The starting design is an antibody Fv whose VH and VL domains sit together against a MoaD/ThiS family protein from Nitrospirota. All structures and binding effects described here are computed, and none has been measured.

Target sequence: MVTVLVFGLTLRDAVGETEFELEVPEPTTVRKLVEANQDRMGPLLQFLLNREMMIAVNKKVSGEDTVVKDGDIVKFSHQSRTSYDGTRDIPI

Starting design: VH: EVQLVESGGDLVKPGGSLKLSCAASRFPFLIFVMSWVRQTPDKRLEWVATIWGFDNKKYYPDSVKGRFTISRDNAKNTLYLQMSSLRSEDTAMYYCARSNGTKLSYWGQGTSVTVSS VL: DVVMTQTPLSLPVSLGDQASISCRSSQSLVDSNGNTDLHWYLQKPGQSPKVLMYKVSKRASGVSDRFSGSGSGTDFTLKISRVEAEDLGVYFCSQYLDKRFTFGAGTKLELK

Backbone model:
Amino acid sequence: MVTVLVFGLTLRDAVGETEFELEVPEPTTVRKLVEANQDRMGPLLQFLLNREMMIAVNKKVSGEDTVVKDGDIVKFSHQSRTSYDGTRDIPI
Amino acid sequence: EVQLVESGGDLVKPGGSLKLSCAASRFPFLIFVMSWVRQTPDKRLEWVATIWGFDNKKYYPDSVKGRFTISRDNAKNTLYLQMSSLRSEDTAMYYCARSNGTKLSYWGQGTSVTVSS
Amino acid sequence: DVVMTQTPLSLPVSLGDQASISCRSSQSLVDSNGNTDLHWYLQKPGQSPKVLMYKVSKRASGVSDRFSGSGSGTDFTLKISRVEAEDLGVYFCSQYLDKRFTFGAGTKLELK
């Protein structure tokens, strides 16, 4: 299971959920995880493509190509495109 | 606020074809999963089709697979249902719905389809 | 397909009564991820359905705390602690498994 956490009113309103689990039988990427589960979090793809979303995997700042495997925690937060640097660690 | 307006319902003969439309407004249409759900004369609800926003994956129940095609035009904010080989059991009110997660959170007013000789 | 069975199909009440609606599925609604996507919809007279409850026990935005949902696996219940006129209509349970939806036949909540 991968735990998905959705933070912030903008993302939560679009997704309709704040937390859920997804089965991940093989290691994948954050982007592929979202693409495979559009019924739960499809709206996140637009925020991802627009660089309006900060991603953390196991409390470490991550990107769309970060590997996600069974037991990981993936956190999505809304962030302005001009203020997002997807290569930095963000304290949580 | 989310607005969904269905159109294109009509009286058609068995074996006929019909294309339904759903005009969507006041939300970013591209990012949402959209569905068609019908309500038959006995008031039962039956899911008919779903289309994903980005890769346009499509899902159907066996009762309509091969006869109905869901599609979307994201430039026009419009959802479609192309129906062919219509049968009397396809008679229903057809609703357009937007998902938030796995729940159908917003429904239009519906468009009526009658399949009769 | 997952079959959803609602009981009763008609529920006559007086205003102020408690009401209880049962929904039973032909198989467990717990998916491989541990989610239970059992939802409730209310269709008021002359209106389209609106989501009332989701994931068994969570109320949709703006829904009174007089509504509560419970259950697990195959057996689910919607309760109204005190029926008001605005609650009248048809209640549908639904499930989502394997990208597919099915609905119960509905329970009509109506005045005696």

Numbering runs sequentially along each chain, with binder residues marked VH or VL and target residues left unmarked. CDR-H1 and CDR-H2 rest on the helical stretch from Ala36 to Gln46, while CDR-H3 hydrogen-bonds to the backbone of Asp13, Val15 and Gly16. The VL loops follow the target from Glu21 to Glu23 and form salt bridges with Glu17, Asp39 and Arg40.

The first trial makes VH L30E and F32Y in CDR-H1, where VH Leu30 grazes Gln46 and VH Phe32 rests on Pro43. The variant's predicted hold on the target is firmer, and it becomes the working design. Both new residues keep the old contacts, which leaves the gain unexplained and neither mutation individually credited.

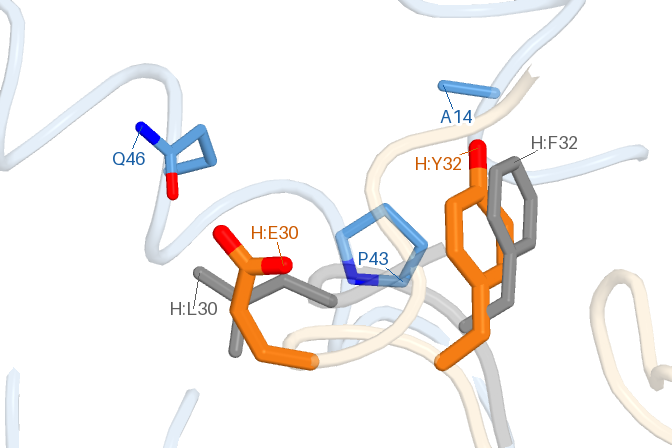
VH L30E and F32Y near Ala14, Pro43 and Gln46, with old side chains gray, new ones orange and target residues blue. Dashes in these pictures mark polar contacts in a single prediction; only those that persist from model to model count as bonds in the text.

The next trial combines VH F54M with VL N33D, N35T and K55L. VH Phe54 lies against Gln38, Leu45 and Leu49; VL Asn33 and Asn35 bond to the backbone of Glu23 and Glu21, respectively; and VL Lys55 pairs with Glu17. In silico, this looks like a severe downgrade, and it is discarded. No reliable bound arrangement emerges, perhaps because several anchors change at once.

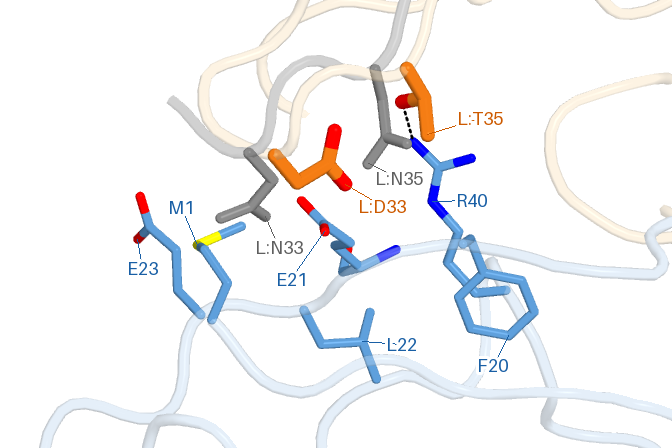
VL N33D and N35T near Glu21, Leu22, Glu23 and Arg40.

VH G101A adds a methyl group in CDR-H3, where the glycine shares a backbone hydrogen bond with Val15. The computed effect on binding is neutral, so the working design stands. Alanine keeps that bond and touches Glu17, while VH Thr102 gains a backbone bond with Asp39. There seems to be room for the methyl, but little reward.

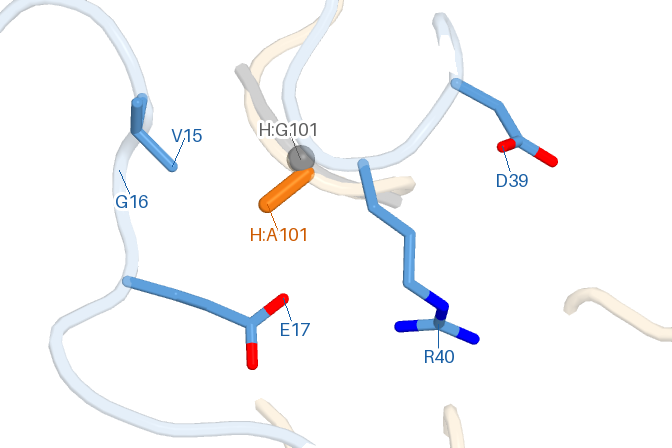
VH G101A near Val15, Glu17 and Asp39.

VH N100Q lengthens an amide that bonds to the backbone of Asp13 and Ala14. As far as predicted binding goes, the mutation is beneficial, and it joins the working design. Glutamine retains the Asp13 bond and settles against Gly16. Its extra reach may suit this helix end, although contacts elsewhere also shift.

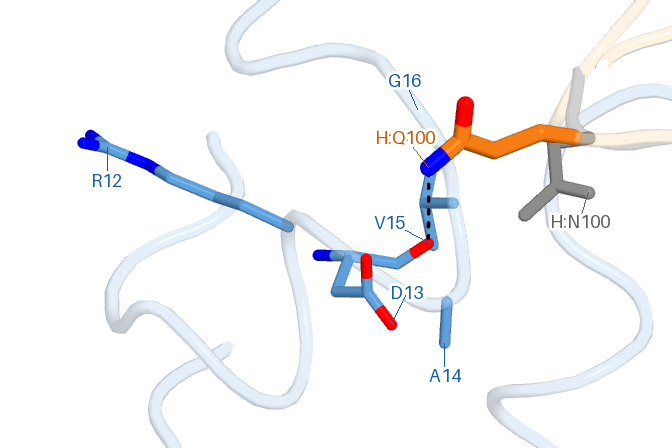
VH N100Q near Asp13, Ala14 and Gly16.

VH I31D puts a carboxylate where isoleucine lies against Pro43 and Gln46. With this mutation, predicted binding goes down sharply, and the isoleucine is retained. Aspartate only skims Gly42, Pro43 and Gln46. A short, charged side chain probably covers the proline ring poorly and is costly to withdraw from water.

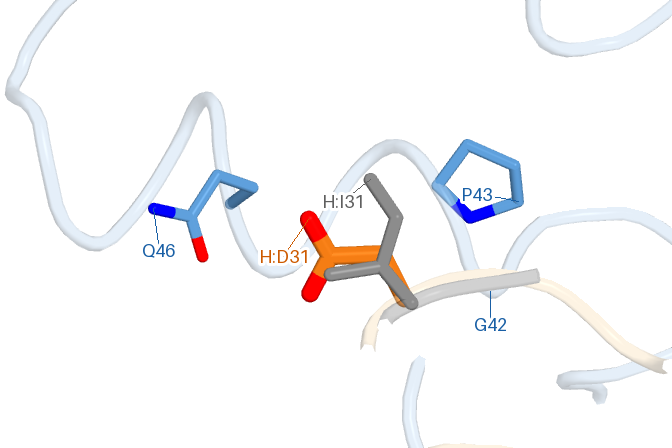
VH I31D near Gly42, Pro43 and Gln46.

VL N33Y replaces the CDR-L1 asparagine that touches Leu22 and bonds to the Glu23 backbone. The binder is expected to lose affinity relative to the working design, and the mutation is dropped. Tyrosine spreads across Glu21, Leu22 and Glu23, bonding to Glu23 but no longer to its backbone. Broader coverage apparently fails to replace a well-placed amide.

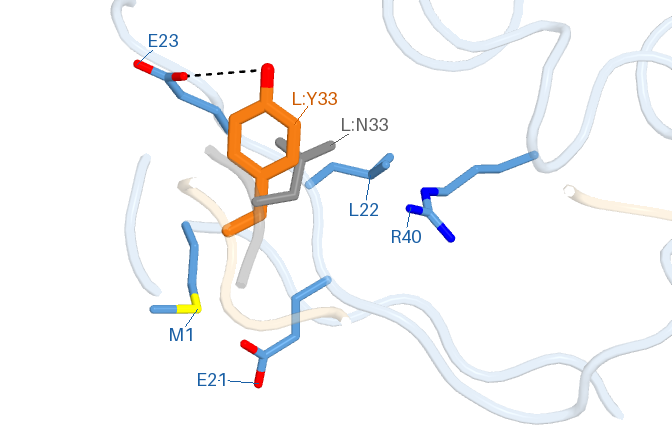
VL N33Y near Glu21, Leu22 and Glu23.

VL D37N neutralizes an aspartate that forms a salt bridge with Arg40. The modelled hold on the target is much looser, so the working design is unchanged. Asparagine scarcely reaches Arg40, and VL Asn35 also loses its packing there. Keeping a polar group without its charged partner may be costly, though this does not show that the salt bridge is indispensable.

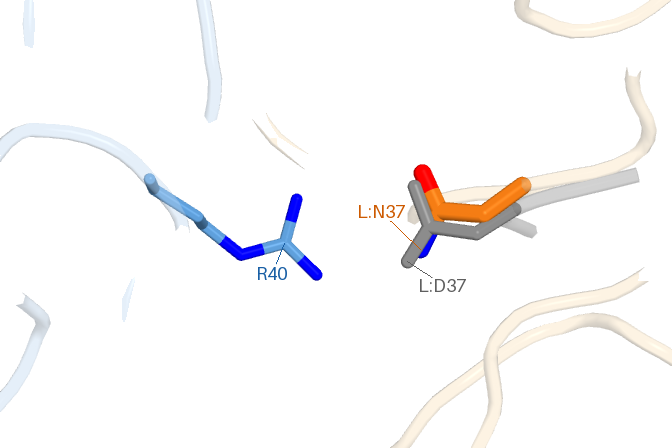
VL D37N beside Arg40.

VH G101N places an amide side chain on the glycine that bonds to the Val15 backbone. Computationally it looks like a wash, and it is not kept. Asparagine trades that bond for bonds to the backbone of Asp39 and Arg40 and lies against Glu17 and Arg40. The gains and losses plausibly cancel.

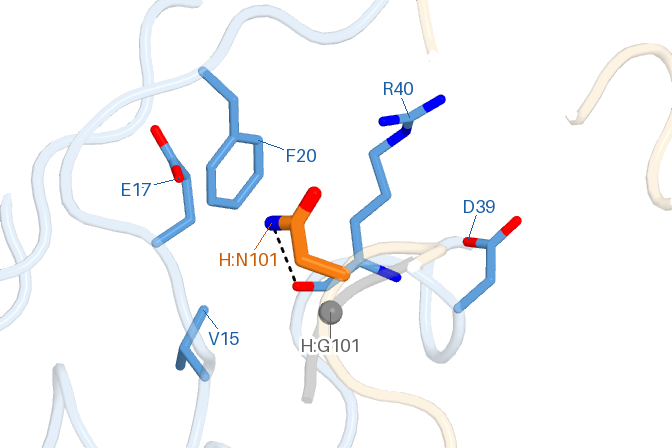
VH G101N near Val15, Glu17, Asp39 and Arg40.

Another trial joins VH I31E, F54M and R98E with VL Y96K. Beforehand, VH Ile31 covers Pro43 and Gln46, VH Phe54 touches Leu45, VH Arg98 brushes Asp13, and VL Tyr96 rests on and bonds to Asp39. The predicted effect on binding is a large reduction, and the set is rejected. The complex cannot be placed with confidence. An acid at VH 31 echoes the I31D loss, but no single cause is isolated.

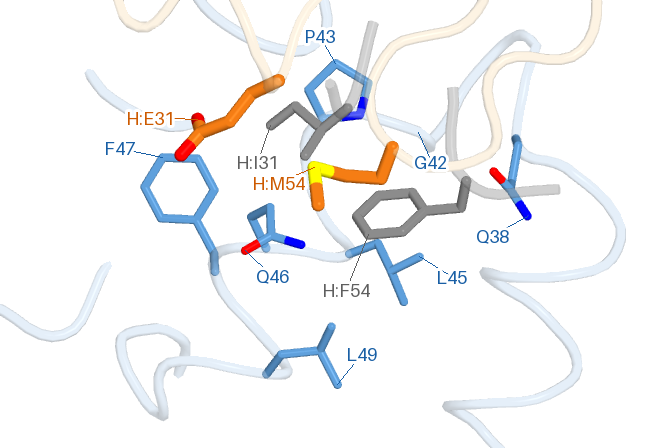
VH I31E and F54M near Gln38, Pro43, Leu45 and Gln46.

VH G101A is next paired with VL D37L, altering the residues that bond to the Val15 backbone and pair with Arg40, respectively. For modelled binding the combination is neutral, and the working design stays. Alanine touches Gly16 and Glu17, leucine grazes Arg40, and VL Asp31 also loses its salt bridge to Arg40. These charge pairs therefore seem dispensable in this setting. Why leucine fares better here than asparagine did alone is unclear from the contacts.

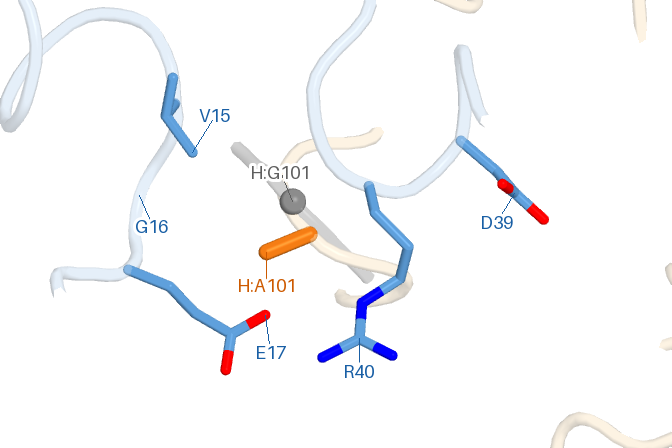
VH G101A near Val15, Gly16 and Glu17.

VL Y96R exchanges the CDR-L3 tyrosine that lies against and hydrogen-bonds to Asp39. Predicted binding goes down, and tyrosine is kept. Arginine forms a salt bridge with Asp39 but also comes close to Arg40. Repulsion and lost ring packing probably outweigh the new pair.

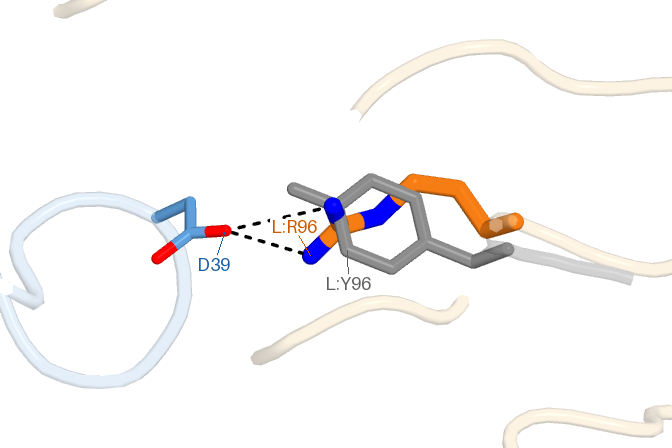
VL Y96R beside Asp39.

VH R98Q and T102V change CDR-H3 residues that brush Asp13 and rest on Arg40, respectively. The variant shows a computed loss in affinity and is set aside. Glutamine makes no lasting target contact, while valine lies against Asp39 and Arg40 and shares a backbone bond with Asp39. Removing either the positive charge near Asp13 or the threonine hydroxyl could be responsible.

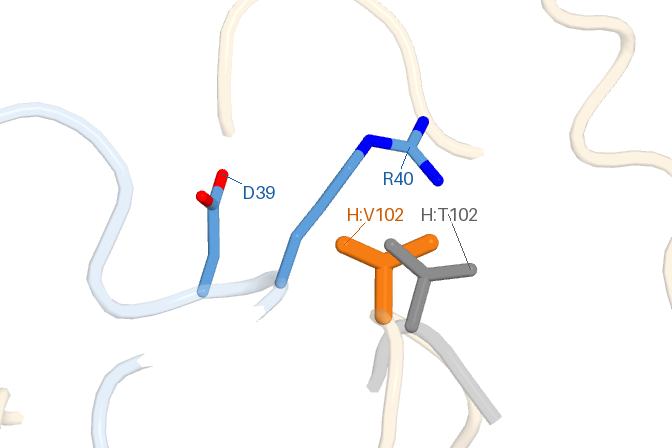
VH T102V near Asp39 and Arg40.

The following trial combines VH G53A and G101A with VL N35Q and D37L. VH Gly53 has no persistent contact, VH Gly101 bonds to the Val15 backbone, VL Asn35 bonds to the Glu21 backbone and touches Arg40, and VL Asp37 pairs with Arg40. The predicted hold is much firmer, and all four mutations enter the working design. VH Ala53 grazes Gln38, and VH Ala101 touches Glu17 and shares a backbone bond with Asp39. VL Gln35 hydrogen-bonds to Arg40, which VL Leu37 only skims. Since G101A with D37L was neutral, the gain likely involves G53A, N35Q or both, possibly in concert with that pair. Alanine may stiffen CDR-H2, and glutamine may give Arg40 a replacement partner.

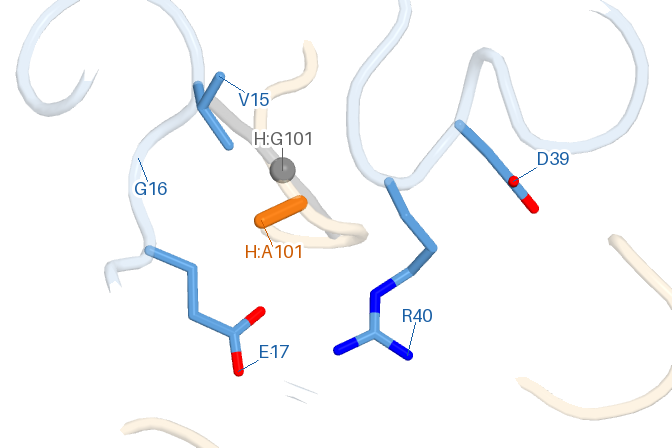
VH G101A near Glu17, Asp39 and Arg40.

VH F54L and A101S are then tried with VL N33Y and L37T. VH Phe54 covers Gln38, Leu45 and Gln46, VH Ala101 meets Glu17 and Asp39, VL Asn33 bonds to the Glu23 backbone, and VL Leu37 grazes Arg40. In silico this is a steep downgrade, and none is adopted. No dependable binding geometry is found. N33Y was unfavorable alone and may contribute, as may the loss of the VH Phe54 ring.

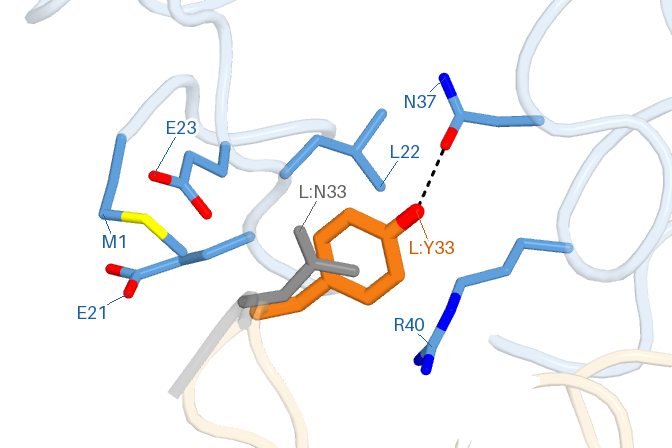
VL N33Y near Glu21, Leu22 and Glu23.

VH T102R enlarges a threonine that now shares a backbone bond with Asp39. The computed effect on binding is a large reduction, and threonine stays. Arginine keeps the bond and lies against Asp39 and Arg40, but VH Ala101 and Lys103 lose their bonds to the target backbone. Its bulk and repulsion from Arg40 probably displace the loop.

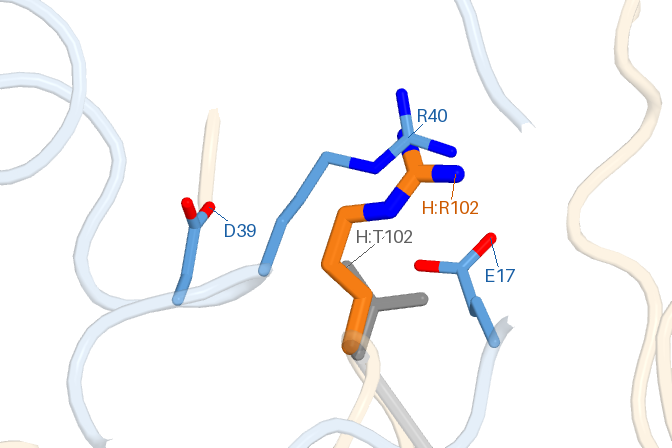
VH T102R near Glu17, Asp39 and Arg40.

The best design overall carries VH L30E, F32Y, G53A, N100Q and G101A with VL N35Q and D37L. It is predicted to bind far better than the start, through a confidently modelled interface.

Final design: VH: EVQLVESGGDLVKPGGSLKLSCAASRFPFEIYVMSWVRQTPDKRLEWVATIWAFDNKKYYPDSVKGRFTISRDNAKNTLYLQMSSLRSEDTAMYYCARSQATKLSYWGQGTSVTVSS VL: DVVMTQTPLSLPVSLGDQASISCRSSQSLVDSNGQTLLHWYLQKPGQSPKVLMYKVSKRASGVSDRFSGSGSGTDFTLKISRVEAEDLGVYFCSQYLDKRFTFGAGTKLELK

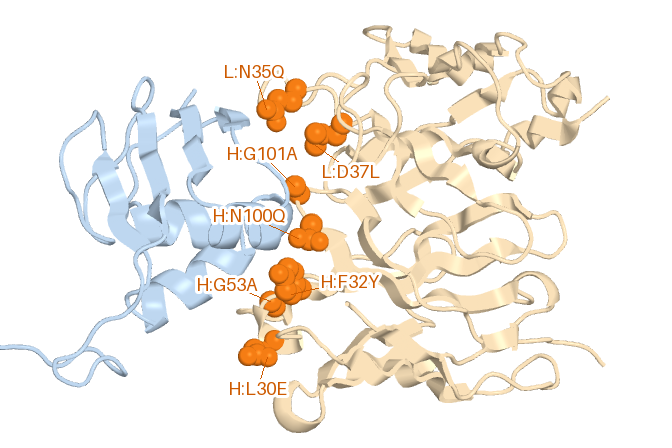
The final complex, with the target pale blue, the binder pale orange and side chains differing from the start as orange spheres.

For this target, the predictions favor nonpolar and aromatic cover on the helical stretch: VH Ile31 and Tyr32 at Pro43, VH Trp52 at Gln38 and Asp39, and VH Phe54 at Leu45, although the last was never varied alone. They favor amides at exposed backbone, with VH Gln100 at Asp13 and Ala14 and VL Asn33 at Glu23. Around Asp39 and Arg40, the preferred arrangement is largely uncharged, comprising compact VH Ala101 and Thr102, aromatic VL Tyr96, and VL Gln35 with Leu37, adopted alongside VH Ala53. VL Lys55 and Lys99 retain salt bridges to Glu17 and Asp39. The predictions argue against an acid at VH 31, tyrosine at VL 33, asparagine at VL 37, and arginine at VL 96 or VH 102, where reaching Asp39 also means approaching Arg40.